# Designing a nanobody against CutA

The target is the divalent-cation tolerance protein CutA from Campylobacterota.

Target sequence: MKVSDYCTITTTTDNQENVELITQTLLQKELAACVQTSSIESSYRWRGKIITSKEIRLDIKTKVSLFDEVKEAIEALHTYDVPEILMIKIDAASHNYLHWIDDETVKPHYTETVTDALLQKL

Starting nanobody, numbered sequentially rather than by an antibody scheme: QVQLVESGGGLVQPGGSLRLSCAASGFTMSEYRQSWVRQAPGEGFEWVSSIRRDGKIYDGDSAKGRFTTSRDDAKNTLYLQMSNLQPEDTGVYYCATAHSDNPKSSVYSWGQGTQVTVSS

Structure prediction before any mutation:
């Protein structure tokens, strides 16, 4: 196993129902080993003004090979028009933690059936 | 200002079909994302499907293979074609739309819902 095969994927949302739906879907489909949440404040420009709003950040622990499947799941479930979906590869991690990610996620690119069910294989 | 009116619900036998409509006024649907959401008696809300501005459709697990979502831009109307309905599909079906151009907002308006009952 190479540490660079693992990543955290981040997304943010403004409602708890969206957090729960994304989290349940990713874990039930074994597309993530863990989804961690934190309360954040986001500042950005909208209609010529700086807006500050409360959001919830999701940090999704998974494999780089599952990014496309995770992205499609978030795009299907997210309530924003243009959600944040960023991948941050891991440079260093404890061996047992990476092994756990492997154990809790589907194998890369051999998960076509799971991906198809999530993305409409029917 | 923003209004959504669902219609087309009713009582059907198992295996039957219904076409739900959601007529919009006060905004242009094709500029925003819409979703179908349902609520069975005594249950929470369940996401059924979504359609994005560019027309891409996402179906929930309950909809795949049985329900088809579409949007008629000329009539400013969202549709849900349901087939092979089962008692588990009983509930109130809601249309929801985003109506903000804020990219970090889930500000949605919901319709009043239309009742779908699948019973023999």
């Amino acid at each position: 196993m190479k540490v660079s095969d693992y990543c955290t994927i981040t997304t943010t949302t403004d409602n708890q129902e969206n957090v729960e739906l994304i989290t349940q879907t990713l874990l039930q489909k074994e597309l993530a080993a863990c989804v961690q949440t934190s309360s954040i404040e986001s500042s950005y420009r909208w209609r010529g003004k700086i807006i500050t709003s409360k959001e919830i950040r999701l940090d999704i622990k998974t494999k780089v090979s599952l990014f496309d499947e995770v992205k499609e799941a978030i795009e299907a479930l997210h309530t924003y028009d243009v959600p944040e979906i960023l991948m941050i590869k891991i440079d260093a991690a404890s061996h047992n933690y990476l092994h756990w990610i492997d154990d809790e996620t589907v194998k890369p690119h051999y998960t076509e059936t799971v991906t198809d069910a999530l993305l409409q294989k029917l | 200002q923003v209004q959504l009116v669902e219609s087309g619900g009713g009582l059907v036998q198992p295996g039957g079909s219904l076409r739900l409509s959601c007529a919009a006024s006060g905004f242009t649907m094709s500029e925003y994302r819409q979703s179908w959401v349902r609520q069975a008696p005594g249950e929470g809300f369940e996401w059924v499907s979504s359609i994005r501005r560019d027309g891409k459709i996402y179906d929930g697990d309950s909809a795949k293979g049985r329900f088809t979502t579409s949007r008629d831009d000329a009539k400013n109307t969202l549709y849900l074609q349901m087939s092979n309905l089962q008692p588990e599909d009983t509930g109130v079906y809601y249309c929801a739309t985003a109506h903000s151009d804020n990219p970090k907002s889930s500000v949605y308006s919901w319709g009043q819902g239309t009742q779908v009952t699948v019973s023999s």

All structures and binding outcomes here are computed predictions, with no affinity measurements behind them.

## The three binding loops

Trial 1 makes the substitution Arg53Lys in CDR2 of the starting nanobody, whose placement on CutA is too uncertain to assign any contacts. What comes of exchanging one positive side chain for another?

Predicted affinity is essentially unchanged, and the starting sequence remains the working design. The placement is still uncertain, so there is no structural basis for preferring either residue.

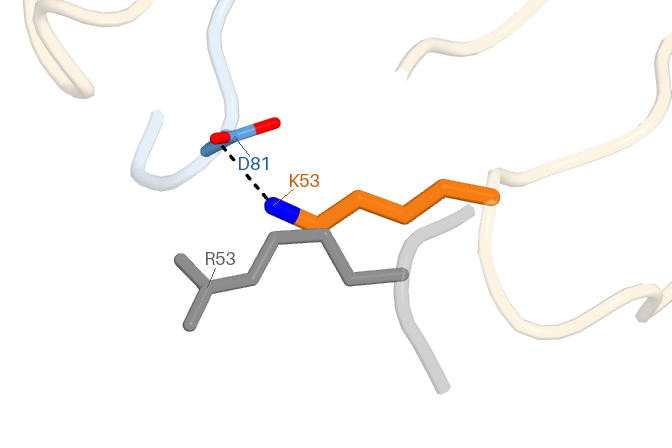
Arg53Lys is shown near target Asp81, with the old side chain in gray, the new one in orange and the target residue in blue. Dashes in these pictures mark polar contacts in a single prediction; the text counts only contacts that most of the models share.

Trial 2 puts Ser100Pro into CDR3, where the serine has no established partner. How does the complex respond to a stiffer loop?

The substitution is predicted to destabilize the complex and is dropped. No reliable binding mode emerges. Proline restricts the backbone and removes its amide hydrogen, which may exclude a useful loop shape.

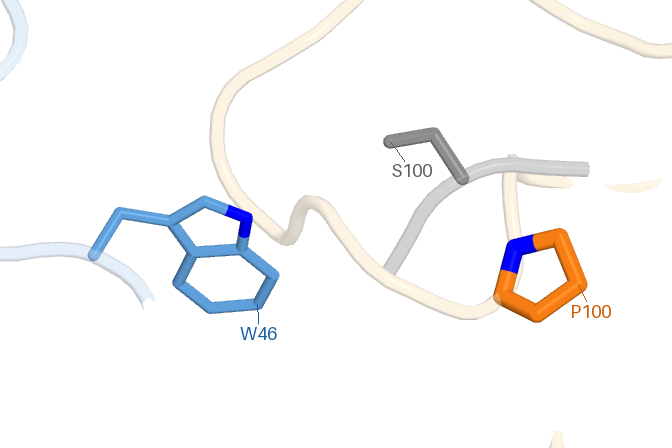
Ser100Pro is shown with target Trp46.

In trial 3, Arg33Pro replaces a CDR1 arginine whose contacts are also unknown. Does proline suit this position?

Predicted affinity decreases, so arginine stays. With the docking still unresolved, the cost could lie in the lost charge, the lost hydrogen-bond donors or a strained backbone.

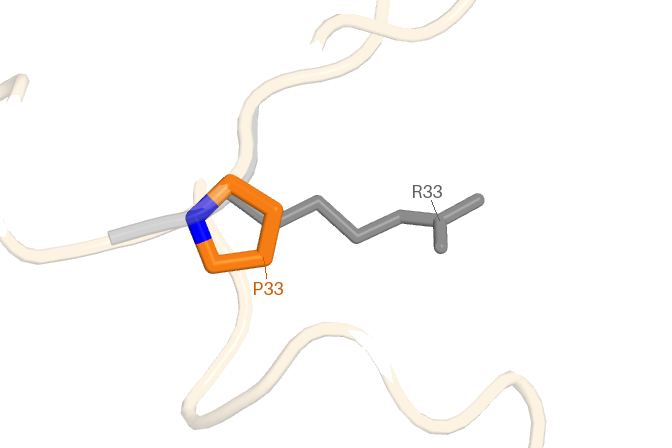
Arg33Pro is shown with the old binder laid onto the new pose and no target residue close enough to draw.

Trial 4 tests Tyr58Ile in CDR2, at a tyrosine with no assigned contacts. What happens when a branched aliphatic group replaces the ring?

The modelled interface deteriorates, and the substitution is discarded. There are no trustworthy contacts to explain this, but hydrophobic character alone seems unable to replace tyrosine.

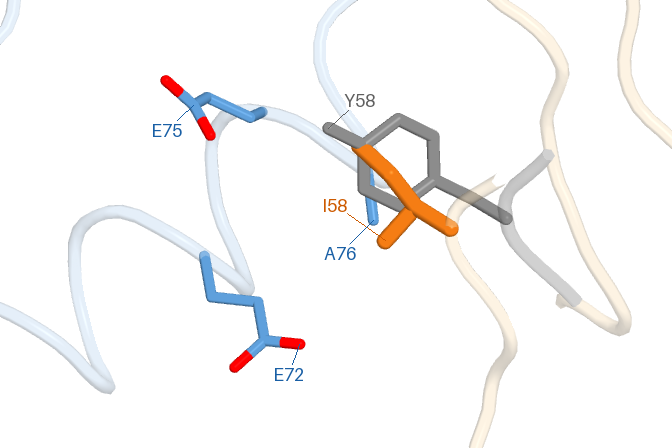
Tyr58Ile is shown with target Glu72, Glu75 and Ala76.

Trial 5 makes Ser106Asn in CDR3, where the serine's partners are likewise undefined. What does a larger polar side chain do?

Predicted affinity falls, and serine is retained. The nanobody still has no clear placement, so a poor fit for the bulkier amide is only a possibility.

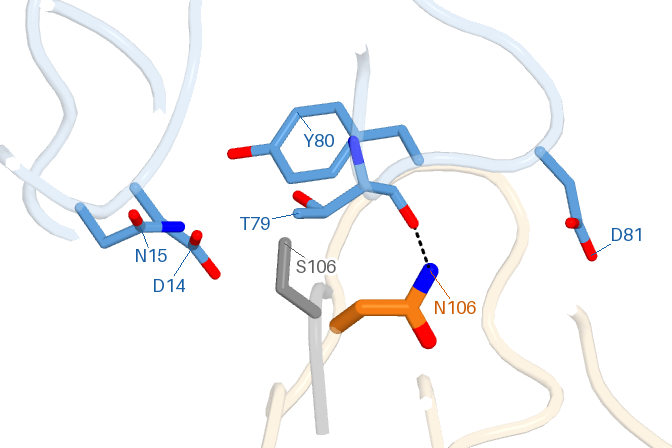
Ser106Asn is shown with target Asp14, Asn15, Thr79, Tyr80 and Asp81.

Trial 6 returns to binder Tyr58, still without known partners, with Tyr58Arg. How does a long, positive side chain compare?

It is predicted to destabilize the complex and is not kept. The binding mode remains unclear, but two very different replacements have now fared worse than tyrosine, suggesting that neither grease nor charge supplies what it offers.

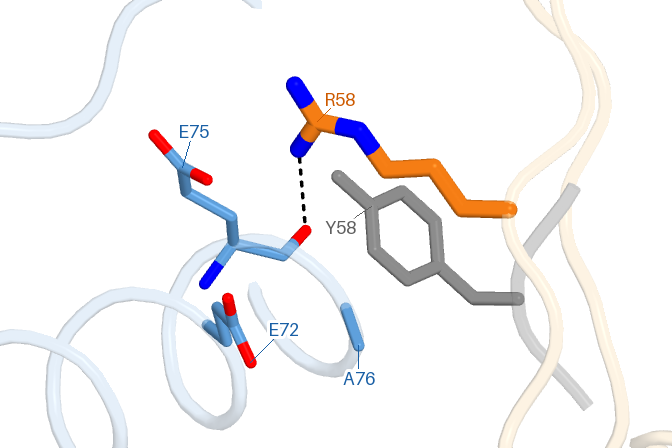
Tyr58Arg is shown with target Glu72, Glu75 and Ala76.

Trial 7 introduces Ser105Thr at another CDR3 serine with undetermined contacts. What is the effect of keeping the hydroxyl and adding a methyl group?

The modelled interface improves, and Ser105Thr enters the working design. The nanobody now takes a credible position, with Thr105 just grazing target Asp14, Thr79 and Tyr80. Such light contact hardly explains the gain. The branched side chain may instead steer CDR3 toward a shape that fits these target loops.

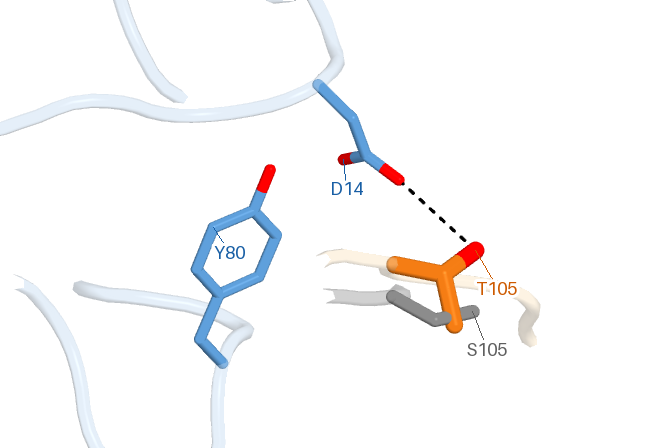
Ser105Thr is shown with target Asp14 and Tyr80.

## Around target Glu75, Tyr44 and Trp46

In the working design, Arg52 of CDR2 only brushes Glu75 on a target helix. What does Arg52Tyr do in trial 8?

Predicted affinity decreases sharply, and arginine is kept. The variant can no longer be placed reliably. The arginine's slight contact does not account for so large a loss, though its charge may complement this acidic region from a distance, or a rigid ring may not fit.

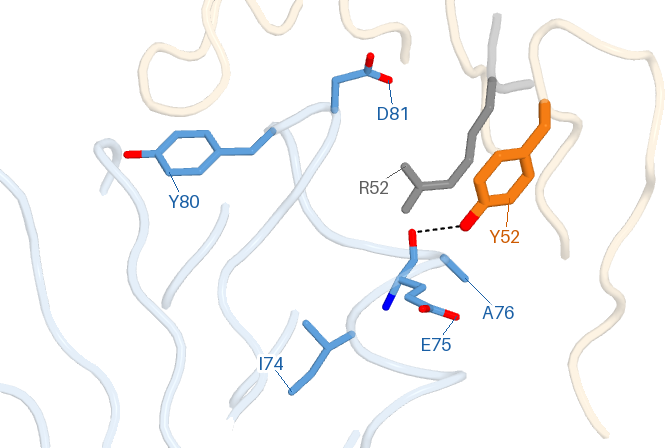
Arg52Tyr is shown with target Ile74, Glu75, Ala76, Tyr80 and Asp81.

Lys104 in CDR3 lies against target Ser42, Tyr44, Glu55 and Tyr80, forming a salt bridge with Glu55 and a hydrogen bond from its own backbone to Tyr80. How does Lys104Ile fare in trial 9?

The modelled interface deteriorates, so lysine stays. The docking becomes uncertain. Lysine probably suits this site because its long hydrocarbon stem can rest against the tyrosines while its tip reaches the glutamate. Isoleucine has neither the reach nor the charge.

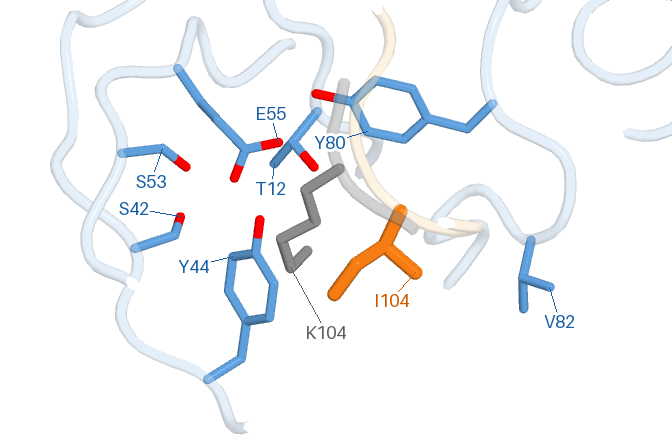
Lys104Ile is shown with target residues including Ser42, Tyr44, Glu55 and Tyr80.

Asp101 in CDR3 forms a hydrogen bond with target Trp46 and a salt bridge with target Arg47. What follows when trial 10 makes it hydrophobic with Asp101Met?

The substitution is predicted to destabilize the complex and is set aside. No dependable binding mode remains. Methionine could in principle lie against a tryptophan, but it cannot reproduce the carboxylate's polar interactions, which may explain the loss.

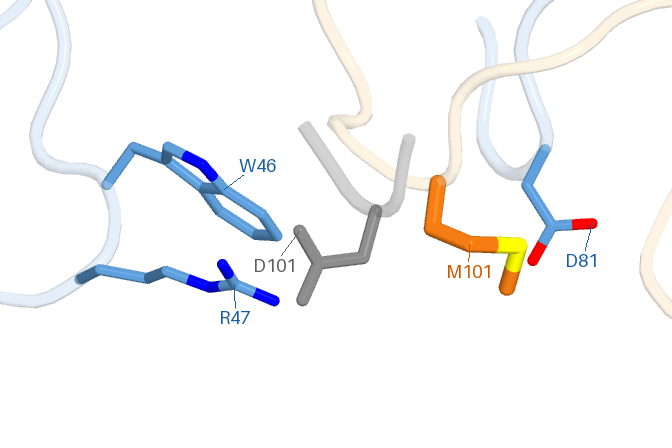
Asp101Met is shown with target Trp46, Arg47 and Asp81.

Trial 11 revisits binder Arg52 and its glancing contact with target Glu75. Does Arg52Phe, a ring without a hydroxyl, behave differently from tyrosine?

Predicted affinity again drops steeply, and the working design is unchanged. This variant also lacks a clear placement. The tyrosine hydroxyl is therefore unlikely to be the cause, while lost charge and aromatic bulk both remain plausible.

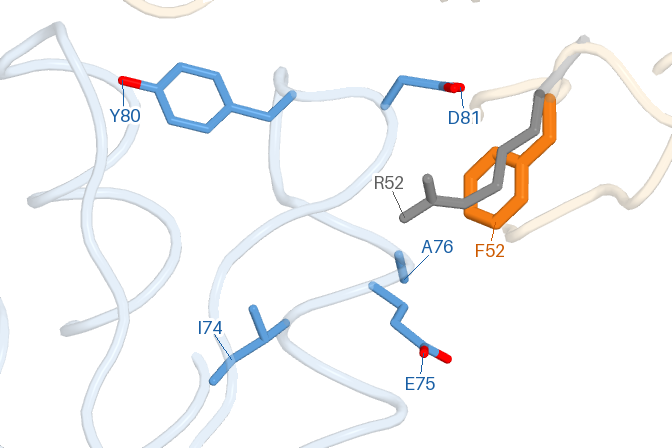
Arg52Phe is laid onto the earlier design's pose, with target Ile74, Glu75, Ala76, Tyr80 and Asp81.

Trial 12 reverses a charge with Asp101Lys, at the binder aspartate that engages target Trp46 and Arg47. Which way does the prediction move?

Predicted affinity decreases, and aspartate is retained. The new contacts cannot be resolved. Lysine might repel target Arg47, but neutral methionine also does worse, so the simpler inference is that both lack the aspartate's bonding or its influence on loop shape.

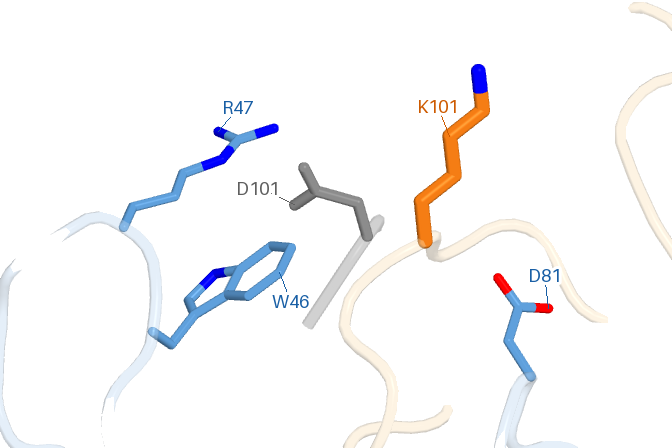
Asp101Lys is shown with target Trp46, Arg47 and Asp81.

Pro103 in CDR3 rests against Tyr44 and Trp46 on a target strand. What does the larger, more flexible side chain of Pro103Leu do in trial 13?

The modelled interface deteriorates greatly, so proline stays. The variant has no well-defined position on CutA. Proline probably both presents a compact ring to the aromatic side chains and holds a bend in CDR3, whereas leucine preserves only the hydrophobicity.

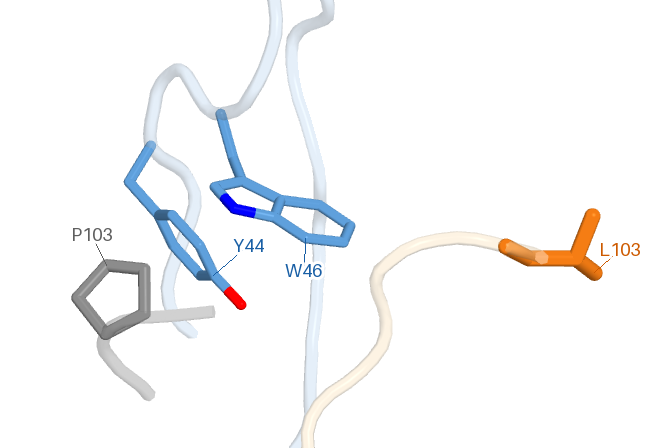
Pro103Leu is laid onto the earlier design's pose, with target Tyr44 and Trp46.

## The target's Tyr80 loop and the helix before it

Ser100 in CDR3 has no persistent contact with CutA in the working design. What happens when trial 14 lengthens the side chain with Ser100Gln?

The substitution is predicted to stabilize the complex greatly, and it joins Ser105Thr in the working design. Gln100 lies against target Tyr80 and forms a hydrogen bond with the backbone of target Asp81. Glutamine appears long enough to reach a loop that serine cannot.

Other contacts shift too. Binder Val37 now meets target Leu21, binder Ala98 meets target Thr79, and binder Ser106 meets target Tyr80. Meanwhile, binder Arg33 loses its hydrogen bond to the backbone of target Ala76, and binder Asp101 loses its salt bridge to target Arg47. Part of the gain may come from this wider settling.

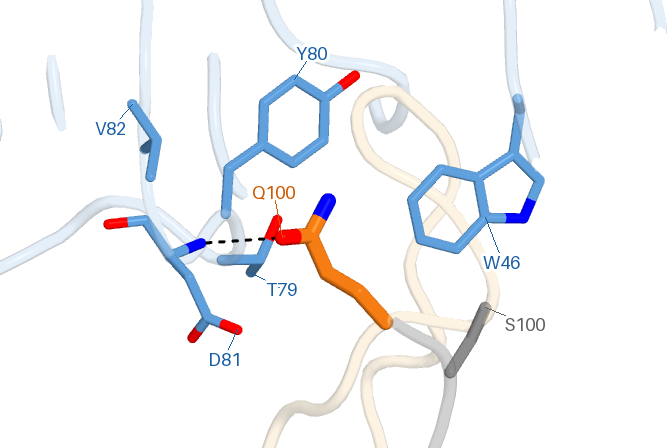
Ser100Gln is shown with target Trp46, Thr79, Tyr80, Asp81 and Val82.

Trial 15 makes Gln100Val, replacing the glutamine that touches target Tyr80 and bonds to the backbone of target Asp81. How does a short, nonpolar side chain compare?

Predicted affinity decreases by a large margin, and glutamine is kept. Valine still touches target Tyr80 but cannot make the hydrogen bond. Binder Ser106 loses its packing against that tyrosine, and binder Arg33 trades a hydrogen bond to the target backbone at Tyr80 for one at Ala76. Contact with the ring seems insufficient. Glutamine's advantage is probably a far-reaching amide, which serine, proline and valine all lack.

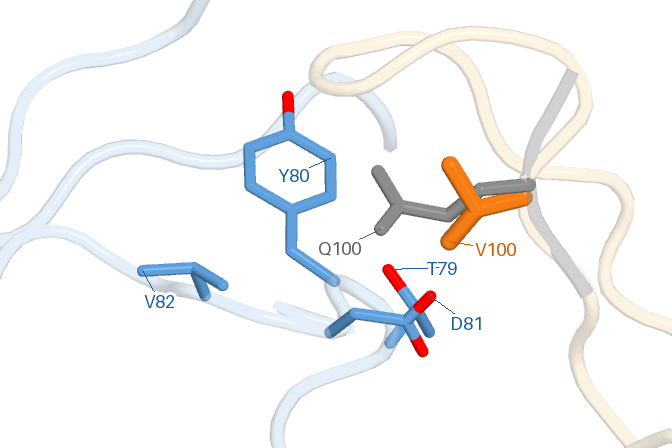
Gln100Val is shown with target Thr79, Tyr80, Asp81 and Val82.

Binder Tyr58 lies along a target helix, against Glu72, Glu75 and Ala76. What does removing its hydroxyl with Tyr58Phe do in trial 16?

Predicted affinity stays about level, and the working design keeps tyrosine. Phe58 still rests on target Glu72 and Ala76 but loses Glu75, while binder Ser50 gains packing against target Ala76. Alongside the isoleucine and arginine results in the starting sequence, this suggests that the flat ring matters more than the hydroxyl.

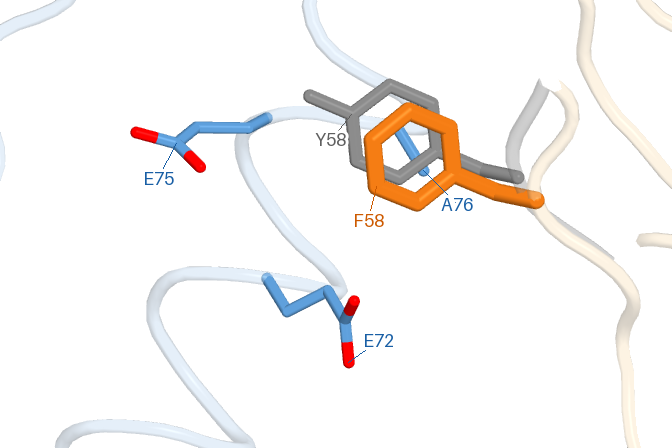
Tyr58Phe is shown with target Glu72, Glu75 and Ala76.

## The whole interface

The best design overall carries Ser105Thr and Ser100Gln. Its predicted affinity is far higher than that of the starting nanobody, although confidence in the modelled interface is only moderate.

Final sequence: QVQLVESGGGLVQPGGSLRLSCAASGFTMSEYRQSWVRQAPGEGFEWVSSIRRDGKIYDGDSAKGRFTTSRDDAKNTLYLQMSNLQPEDTGVYYCATAHQDNPKTSVYSWGQGTQVTVSS

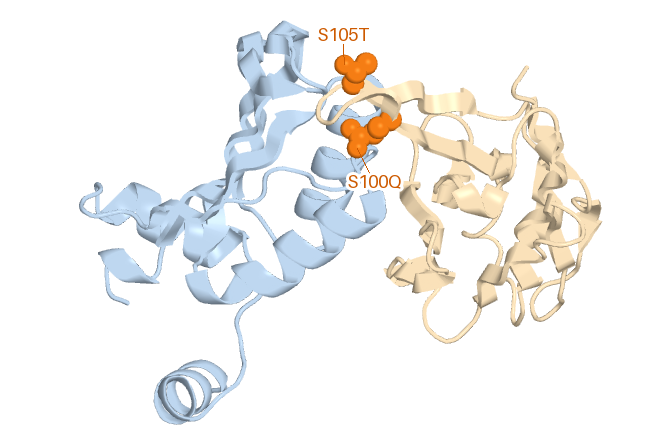
The whole final complex is shown with the target in pale blue, the binder in pale orange, and the changed side chains, Gln100 and Thr105, as orange spheres.

The predictions favor a CDR3 that fits both the target's Thr79 to Asp81 loop and its aromatic pair, Tyr44 and Trp46. On the binder, this means glutamine at 100 to reach the target backbone, proline at 103 against Trp46, and a long, positive lysine at 104 to pair with target Glu55. Threonine is preferred to serine at 105, perhaps for loop shape, and a small serine at 106 bonds to target Asp14 and Thr79. Aspartate is favored at 101, though it is tested only before Ser100Gln removes its salt bridge.

Outside CDR3, the models favor positive side chains near the target's acidic residues. Binder Arg33 and Arg53 both pair with target Asp81, and Arg33 also bonds to the target backbone at Glu75, His78 and Tyr80. Arginine is preferred at binder position 52 for reasons the contacts leave open, and an aromatic ring at 58 suits the helix around target Ala76.

Other modelled contacts remain untested by substitution. Binder Asn102 engages target Tyr44 and Trp46, and binder Val37, Tyr108 and Trp110 gather around target Leu21. Binder Trp47 covers target Ala76 and Leu77, while binder Asp61 pairs with target Lys29, which also has the like charge of binder Lys64 nearby.

The predictions argue against proline at binder positions 33 and 100, aromatic rings at 52, isoleucine or arginine at 58, methionine or lysine at 101, leucine at 103 and asparagine at 106. They also disfavor short, branched hydrophobic residues at 100 and 104, where this target appears to want long side chains that lie against its rings and end in a polar or charged group.